User: How does this starting antibody Fv sit on its target, a HicB-like antitoxin domain-containing protein?

Target: MSEYMISINIEHLDEGGYRATSDSIQGLIAQGRTIAETMEIAQDVAKKLIESYFEHGDPLPEQMVPSTRLIKNIRIPVSVTV

Starting design: VH: QITLKESGPTLVKPTQTLTLTCTFSGFLLSTSEIDVSWIRQPPGKALEWLASIDYNDIKVYNPSLKSRLTVTKDTSKNQVVLTMTNMDPVDTATYYCARTSWFAFAYWGQGTLVTVSS VL: DIQMTQSPSSLSTSVGDRVTITCRASQDIRSMLAWYQQKPGKAPKLLIYDASSLESGVASRFSGSGSGTDFTFTISSLQPEDVATYFCQQSLMIPFTFGQGTKLEIK

This is the structural model for those sequences.
């Protein structure tokens, strides 16, 4: 099992919801109702794309191992309401 | 009142480049947040998604066809244009443009049959 | 690519009957599935999006359900104007793919 780090762009849509694209993974496009959901869907799509690229010999996204054991200041979306 | 209409040649010879235009009425591409897709249907066969272009000009293509496809937007003419190179008889199909929302195709043009034959 | 397989390929039934069509995705597509109606010589018409959401202006006798890989489309009481081909489409990832269709006829 290998873990891949990808970068995504998330855009808020005027009609509501969010769209994710990636400069590093060709063909990644996803849309969700919140940033958190959009990231979830983008991760699912990325997994499928990476597995497909491996089978077809396409360029793989960069695998990243942190130079330290600590990763700081990761931002995560949290859905609260109700 | 919002309509989409496909236009272009109905007969194309093998190896030629197909150019299809989707013209919008009832709104302006320059001021509207809409996504447009091209889909084709060979006679008696399943629909096949070809390409999409979003309102920010982000383009996505069917990977099996991406080397042959180009989608562009001309907001001054209120049009979206599909170009498909190296046409072959197997590309004979009805070609549709459709307004896309959440990657579903809500409003379709009436379609244009393109026959590829010598 | 995500393959979409519909069942049955064709169906012949009576006005007023309940119609059920299924669609299976080769991979988990969450709820990202649409259903379309297509009459001969016409463009497809979107009926259901996001597995179960009814498109505006579509009759309430049409419904959809399911998630993951198994999805169901239902016409609660078949009307004569419902004679058409119906097909599903996954909207999770490119290439967006369609089922082969189910031809619905009246006996």
């Amino acid at each position: 099992m290998s873990e891949y780090m990808i970068s995504i762009n998330i855009e808020h849509l005027d009609e509501g919801g969010y769209r994710a694209t990636s400069d590093s993974i060709q063909g990644l496009i996803a849309q969700g109702r919140t940033i958190a959901e959009t990231m979830e869907i983008a991760q699912d799509v990325a997994k499928k794309l990476i597995e497909s690229y491996f089978e077809h010999g396409d360029p793989l996204p960069e695998q990243m191992v942190p130079s330290t054991r600590l990763i700081k200041n990761i931002r995560i979306p949290v859905s609260v309401t109700v | 009142q919002i309509t989409l209409k496909e236009s272009g040649p109905t007969l194309v010879k093998p190896t030629q480049t197909l150019t299809l235009t989707c013209t919008f009425s009832g709104f302006l591409l320059s001021t509207s947040e809409i996504d447009v897709s091209w889909i084709r249907q060979p006679p008696g066969k399943a629909l096949e998604w070809l390409a999409s272009i979003d309102y920010n000009d982000i383009k996505v293509y069917n990977p099996s066809l991406k080397s042959r496809l180009t989608v562009t937007k001309d907001t001054s003419k209120n049009q979206v244009v599909l170009t498909m190179t190296n046409m072959d008889p197997v590309d004979t199909a009805t070609y549709y443009c459709a307004r896309t929302s959440w990657f579903a195709f809500a409003y379709w043009g009436q379609g244009t049959l393109v026959t590829v034959s010598s | 690519d995500i393959q979409m397989t519909q069942s049955p390929s064709s169906l012949s039934t009576s006005v007023g009957d309940r119609v059920t069509i299924t669609c299976r995705a080769s991979q988990d597509i969450r709820s990202m599935l649409a259903w379309y109606q297509q009459k001969p010589g016409k463009a497809p018409k979107l009926l259901i999006y996001d597995a179960s959401s009814l498109e505006s202006g579509v009759a309430s006798r049409f419904s959809g359900s399911g998630s993951g890989t198994d999805f169901t489309f239902t016409i609660s009481s078949l009307q004569p104007e419902d004679v058409a081909t119906y097909f599903c489409q996954q909207s999770l990832m490119i290439p967006f793919t369609f089922g082969q269709g189910t031809k619905l006829e009246i006996k």

Model: All structures and binding outcomes here are a model's predictions, with no assay behind them. Numbering is sequential along each chain.

The heavy chain covers the target's strands and loops. In CDR-H3, Trp102 lies against target Gly17, Gln31, Gly32 and Arg33, and Phe103 against Ile29, Ala30 and Gln31. Heavy Asp35 and Asp54 form salt bridges with target Arg19, while heavy Tyr55 and Asn56 hydrogen-bond to target Glu11. The light chain meets a target helix, pairing its Arg30 with Glu40 and Asp44 and resting its Leu92 and Met93 on Val45 and Lys48. Each trial is compared with the incumbent, the best design so far.

User: What does heavy Y55S + light R30Y do?

Model: Predicted affinity is lower. Tyr55 in CDR-H2 bonds to target Glu11 and touches Leu13, a long reach for serine. In CDR-L1, tyrosine lacks the charge that Arg30 offers the helix. The variant has no reliable pose, and either mutation could be responsible.

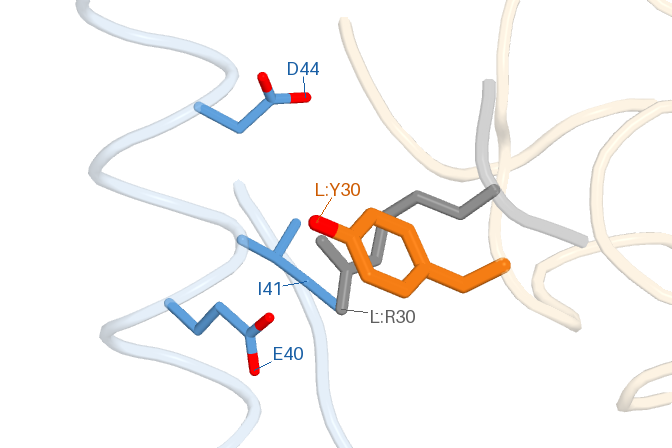
Light R30Y is shown with the old side chain gray, the new one orange, and target Glu40, Ile41 and Asp44 blue. In every panel, a dashed line is a polar contact in that particular model; the text goes by what most predictions agree on, which may be fewer bonds.

User: And heavy W102L + light D50G?

Model: This pair ranks lower. It shrinks the broad CDR-H3 side chain and removes the CDR-L2 carboxylate that pairs with target Arg33. Both losses plausibly matter, but the new contacts are uncertain.

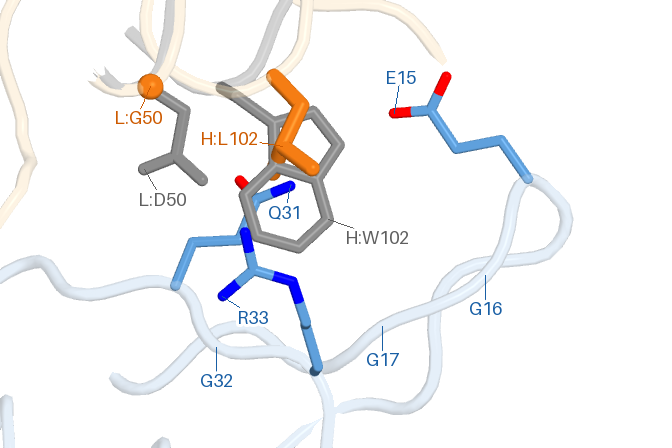
Heavy W102L + light D50G is laid onto the earlier pose, near target Gly17, Gln31, Gly32 and Arg33.

User: What about light R30D alone?

Model: It is expected to be a weaker binder. Arginine pairs with target Glu40 and Asp44 and leans on Ile41. No dependable pose emerges for aspartate, but a negative charge would probably be repelled by that acidic patch.

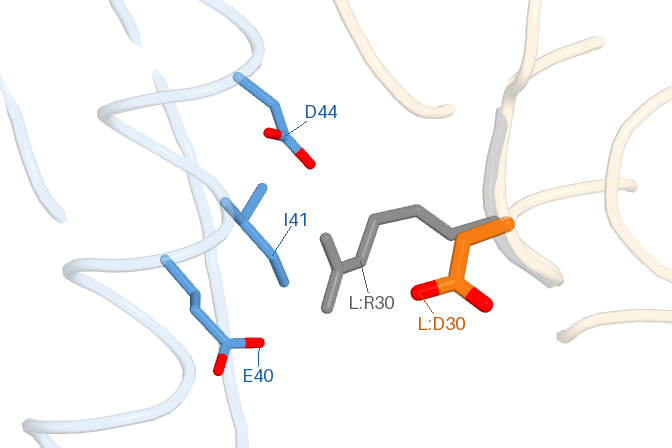
Light R30D is overlaid on the earlier pose beside target Glu40, Ile41 and Asp44.

User: How does heavy F103L fare?

Model: It ranks about the same, so the incumbent stays. Leucine covers target Ile29, Ala30 and Gln31 as phenylalanine does, suggesting that this spot needs no aromatic ring. Elsewhere, heavy Ser101 gains a hydrogen bond to target Glu15, while some packing against target Leu13, Gln31 and Lys48 is lost.

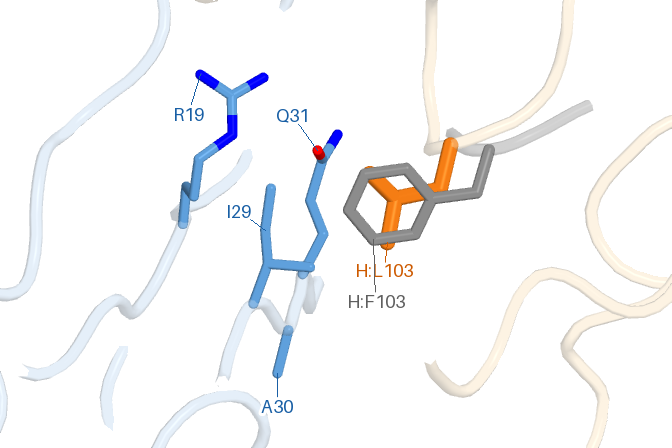
Heavy F103L appears with target Arg19, Ile29, Ala30 and Gln31.

User: What happens with light R30E + I94V?

Model: Predicted affinity drops. Glutamate reverses the charge facing target Glu40 and Asp44, and valine shortens the CDR-L3 residue touching target Gly27. Repulsion is a reasonable guess, though the complex is not modelled with confidence.

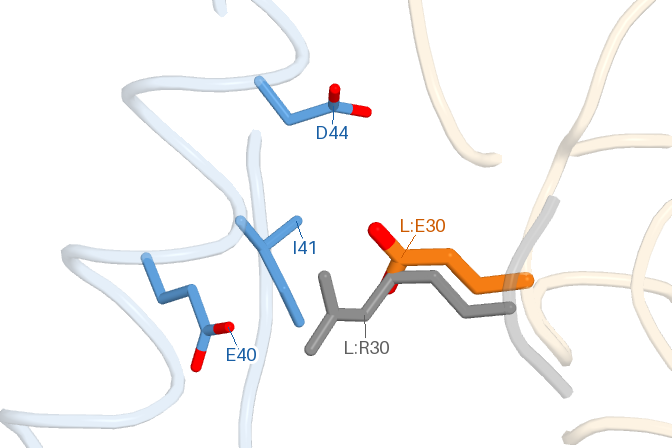
Light R30E is drawn with target Glu40, Ile41 and Asp44.

User: And light R30S?

Model: Serine ranks lower, with no settled pose. Being small and neutral, it should neither clash with nor repel the target's acids. That suggests arginine's salt bridges and its reach to target Ile41 are valuable in themselves.

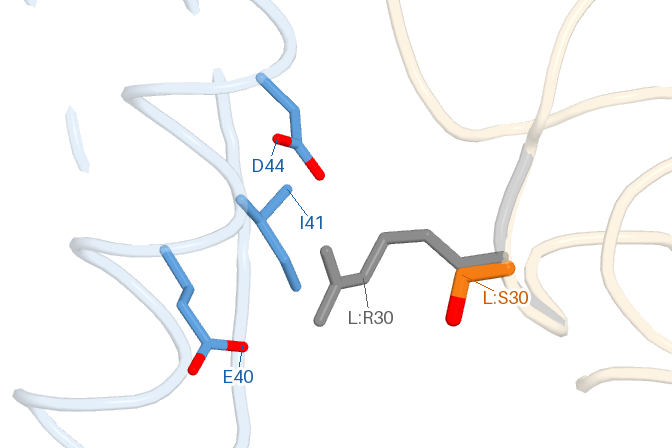
Light R30S is placed on the earlier pose near target Glu40, Ile41 and Asp44.

User: What comes of heavy W102H + F103L?

Model: The variant is expected to be a weaker binder, and its placement is uncertain. Since heavy F103L alone changes little, suspicion falls on histidine or the combination. Its smaller, more polar ring may cover target Gln31 through Arg33 less well than tryptophan.

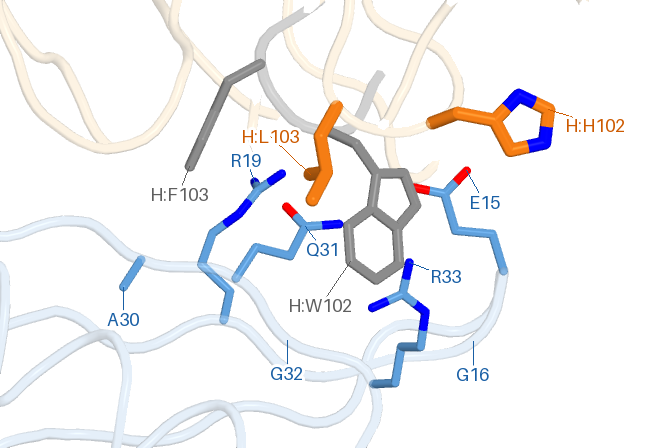
Heavy W102H + F103L is laid onto the earlier pose by target Ala30, Gln31, Gly32 and Arg33.

User: What does light I94V do by itself?

Model: It ranks lower. Isoleucine rests against target Gly27, and valine, one carbon smaller, gives no trustworthy pose. Close fit against the glycine may matter, but that modest contact does not fully explain the result.

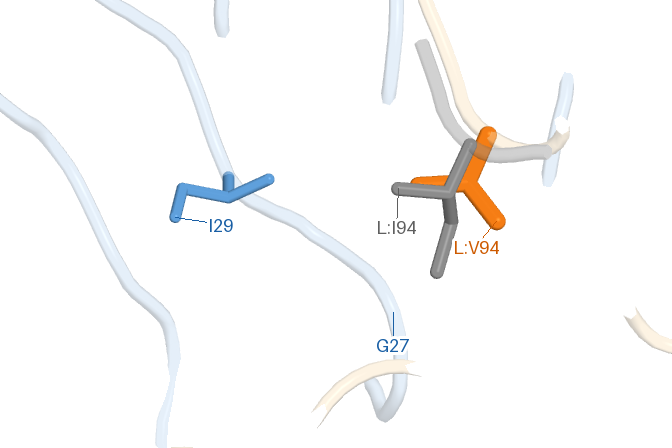
Light I94V is shown with target Gly27 and Ile29.

User: How about heavy W102F + F103L?

Model: Predicted affinity is lower. Both CDR-H3 residues stay hydrophobic, but both shrink, and the model cannot place the variant reliably. With leucine tolerated alone, a likely reading is that phenylalanine cannot replace tryptophan's spread from target Gly17 to Arg33.

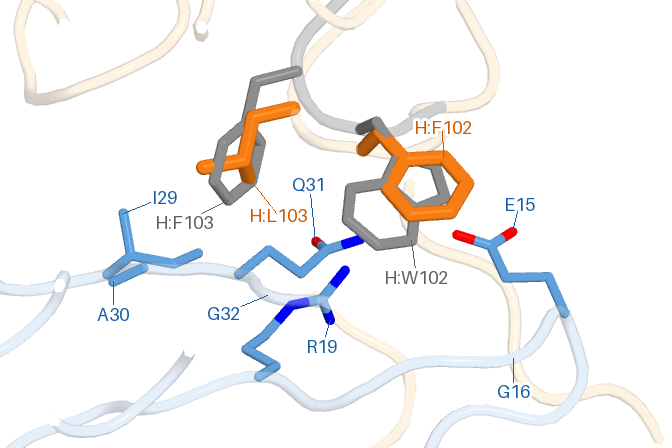
Heavy W102F + F103L appears beside target Ile29, Ala30, Gln31 and Gly32.

User: And heavy F103G + light R30Y?

Model: A weaker binder is expected. Glycine removes the side chain covering target Ile29 through Gln31 and may loosen CDR-H3, while tyrosine cannot form salt bridges to the helix. The pose is unresolved, and this trial cannot separate the effects.

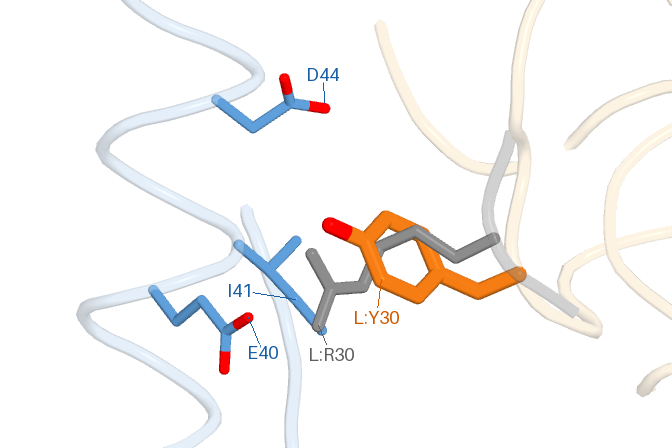
Light R30Y is pictured with target Glu40, Ile41 and Asp44.

User: What does heavy E33Q + light D28P give?

Model: It ranks higher and becomes the incumbent. In CDR-H1, Glu33 hydrogen-bonds to the backbone of target Asp14, but holds a negative charge near Asp14 and Glu15. Glutamine keeps the bond, sheds the charge and adds contact with target Leu13. Light position 28 only grazes target Lys48 before and after. Relief of repulsion is a plausible cause, although neither mutation is tested alone.

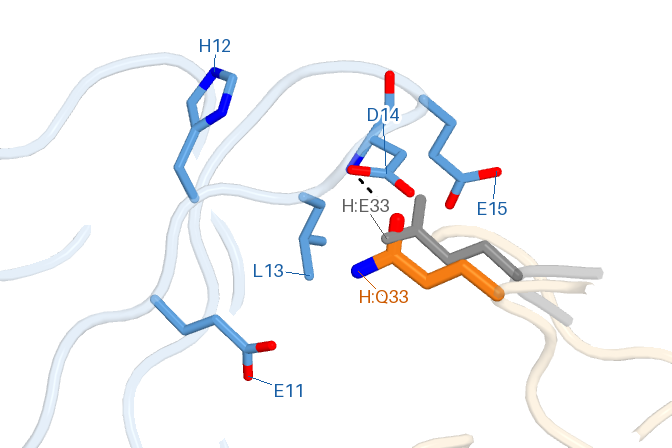
Heavy E33Q is shown with target Leu13, Asp14 and Glu15.

User: On that incumbent, what does heavy W102Q do?

Model: It lowers predicted affinity. Where tryptophan spans target Gly17, Gln31, Gly32 and Arg33, glutamine merely brushes Gln31. Glycines leave their backbone accessible, which probably suits a wide, flat ring better than a flexible polar chain.

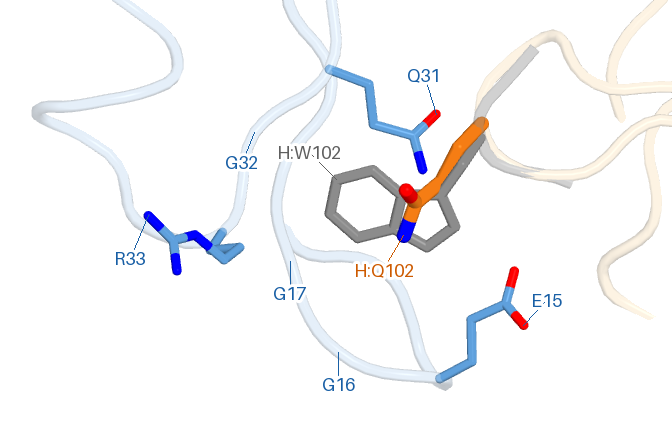
Heavy W102Q is drawn near target Gly17, Gln31, Gly32 and Arg33.

User: What about heavy I34V + light R30Y?

Model: This combination ranks lower. Light Tyr30 still touches target Ile41, but offers a hydrogen bond to Asp44 in place of salt bridges to Glu40 and Asp44. Heavy position 34 makes no persistent target contact either way. Lost charge pairing seems the likelier cause, though an indirect effect of valine remains possible.

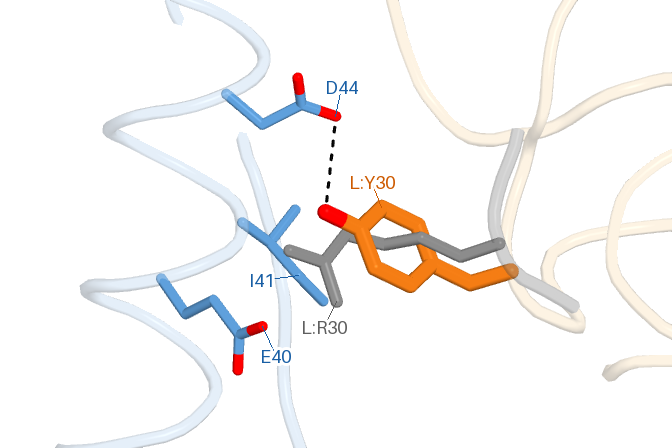
Light R30Y appears alongside target Glu40, Ile41 and Asp44.

User: And heavy W102F on its own?

Model: It is expected to be a weaker binder. Phenylalanine keeps target Gln31 and Gly32 but loses Gly17 and Arg33, so aromatic character alone appears insufficient. Across the interface, light Arg30 also loses its packing against target Glu40 and its salt bridge to Asp44.

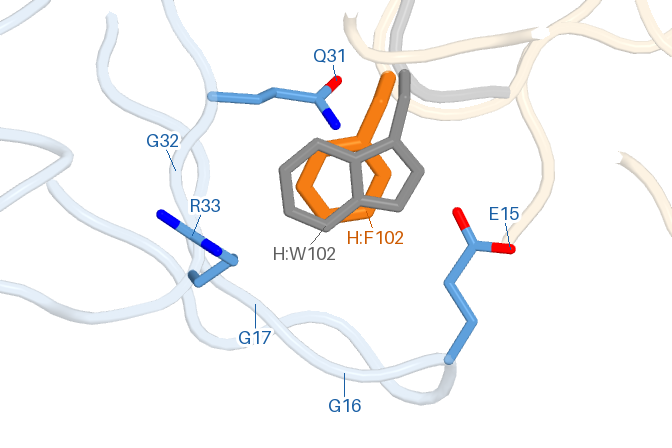
Heavy W102F is shown beside target Gly17, Gln31, Gly32 and Arg33.

User: How does heavy V36A + W102F compare with the incumbent?

Model: Its predicted affinity is lower. Heavy Phe102 again covers only target Gln31 and Gly32, and position 36 in CDR-H1 has no stable target contact as either residue. Heavy Gln33 gains a hydrogen bond to target Asp14 and heavy Asp54 settles against target Arg19, while light Arg30 loses packing against target Glu40. The gains apparently do not offset the losses.

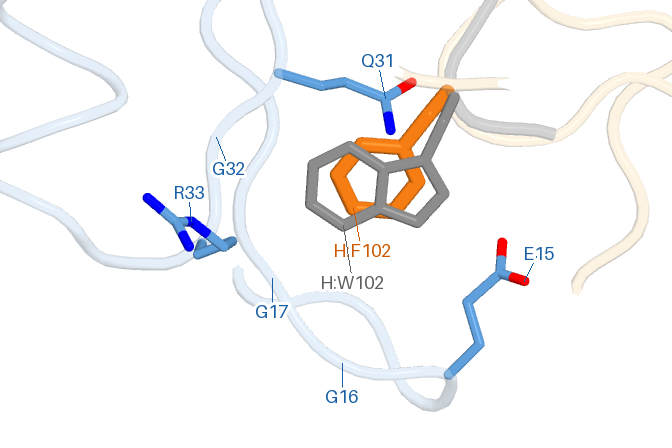
Heavy W102F is pictured with target Gly17, Gln31, Gly32 and Arg33.

User: What happens with heavy Q33K?

Model: It ranks lower. Glutamine touches target Leu13 and bonds to the Asp14 backbone, whereas lysine yields no reliable pose. A positive charge might seem suited to target Asp14 and Glu15, and the contacts leave the result unexplained. Perhaps the shape and hydrogen bonding of the side chain matter more than opposite charge.

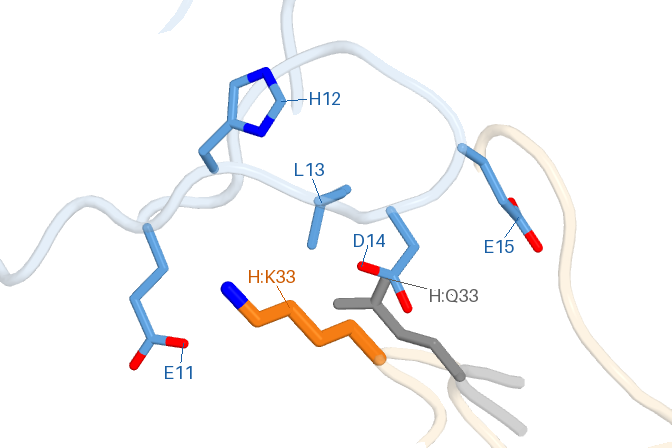
Heavy Q33K is drawn with target Leu13, Asp14 and Glu15.

User: And heavy S32D + I58K?

Model: Predicted affinity is higher, and both mutations join the incumbent. In CDR-H2, Ile58 rests on target Thr21, which lysine only skims. Position 32 in CDR-H1 has no lasting target contact before or after, although its neighbour Gln33 gains a hydrogen bond to target Asp14. A subtle loop adjustment is possible, but the contacts neither clearly explain the gain nor assign it to one mutation.

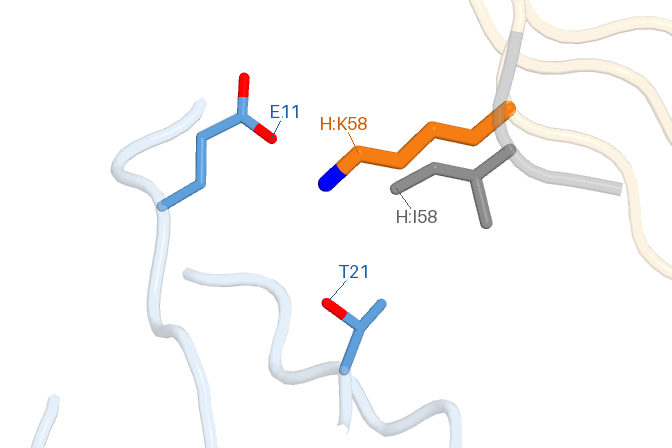
Heavy I58K appears with target Glu11 and Thr21.

User: What does heavy D54F do?

Model: This variant is expected to be a stronger binder and becomes the incumbent. Asp54 in CDR-H2 forms a salt bridge with target Arg19. Phenylalanine gives that up to lie against Arg19 and Ile29, and heavy Tyr55 gains packing against target Glu11. An aromatic ring can sit well against both arginine and a hydrophobic side chain. The trade may be affordable because heavy Asp35 still supplies a charge partner for target Arg19.

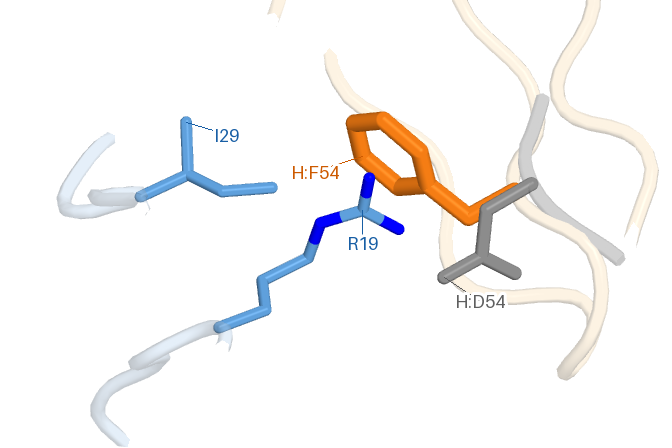
Heavy D54F is shown with target Arg19 and Ile29.

User: Which design is best overall?

Model: The one carrying heavy S32D + E33Q + D54F + I58K and light D28P. It ranks far higher than the start, with moderate confidence in its predicted interface. In this complex, heavy Lys58 both touches and hydrogen-bonds to target Thr21.

Final design: VH: QITLKESGPTLVKPTQTLTLTCTFSGFLLSTDQIDVSWIRQPPGKALEWLASIFYNDKKVYNPSLKSRLTVTKDTSKNQVVLTMTNMDPVDTATYYCARTSWFAFAYWGQGTLVTVSS VL: DIQMTQSPSSLSTSVGDRVTITCRASQPIRSMLAWYQQKPGKAPKLLIYDASSLESGVASRFSGSGSGTDFTFTISSLQPEDVATYFCQQSLMIPFTFGQGTKLEIK

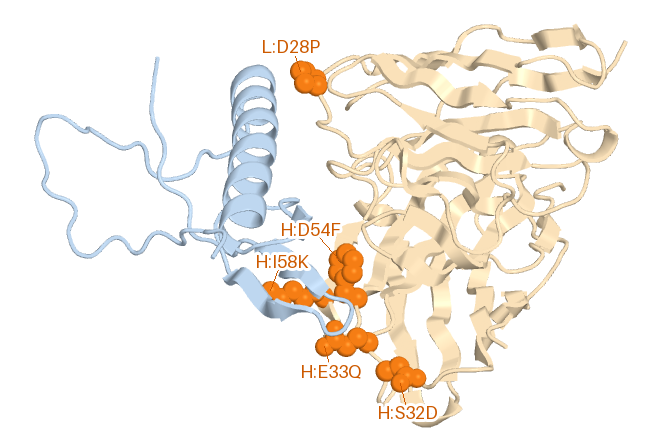
The whole final complex shows the target in pale blue, the binder in pale orange and the side chains that differ from the start as orange spheres.

User: So what does this target want from a binder?

Model: The predictions favor a broad tryptophan at heavy 102 over target Gly17 and Gln31 through Arg33, and a long, positive arginine at light 30 against target Glu40 and Asp44. Heavy 103 accepts either phenylalanine or leucine, while light 94 prefers isoleucine to valine. Around target Arg19, they favor an aromatic ring at heavy 54, with the salt bridge from heavy Asp35 retained. Beside target Asp14, neutral glutamine at heavy 33 fares best, though its gain is shared with light Pro28. Heavy Asp32 and Lys58 are likewise supported only as a pair.

Heavy Tyr55 and Asn56 supply hydrogen bonds to target Glu11, and light Leu92 and Met93 give the helix hydrophobic cover, but no trial isolates them. The predictions argue against smaller side chains at heavy 102, acidic or neutral replacements at light 30, and lysine at heavy 33, however acidic the neighbouring target loop looks.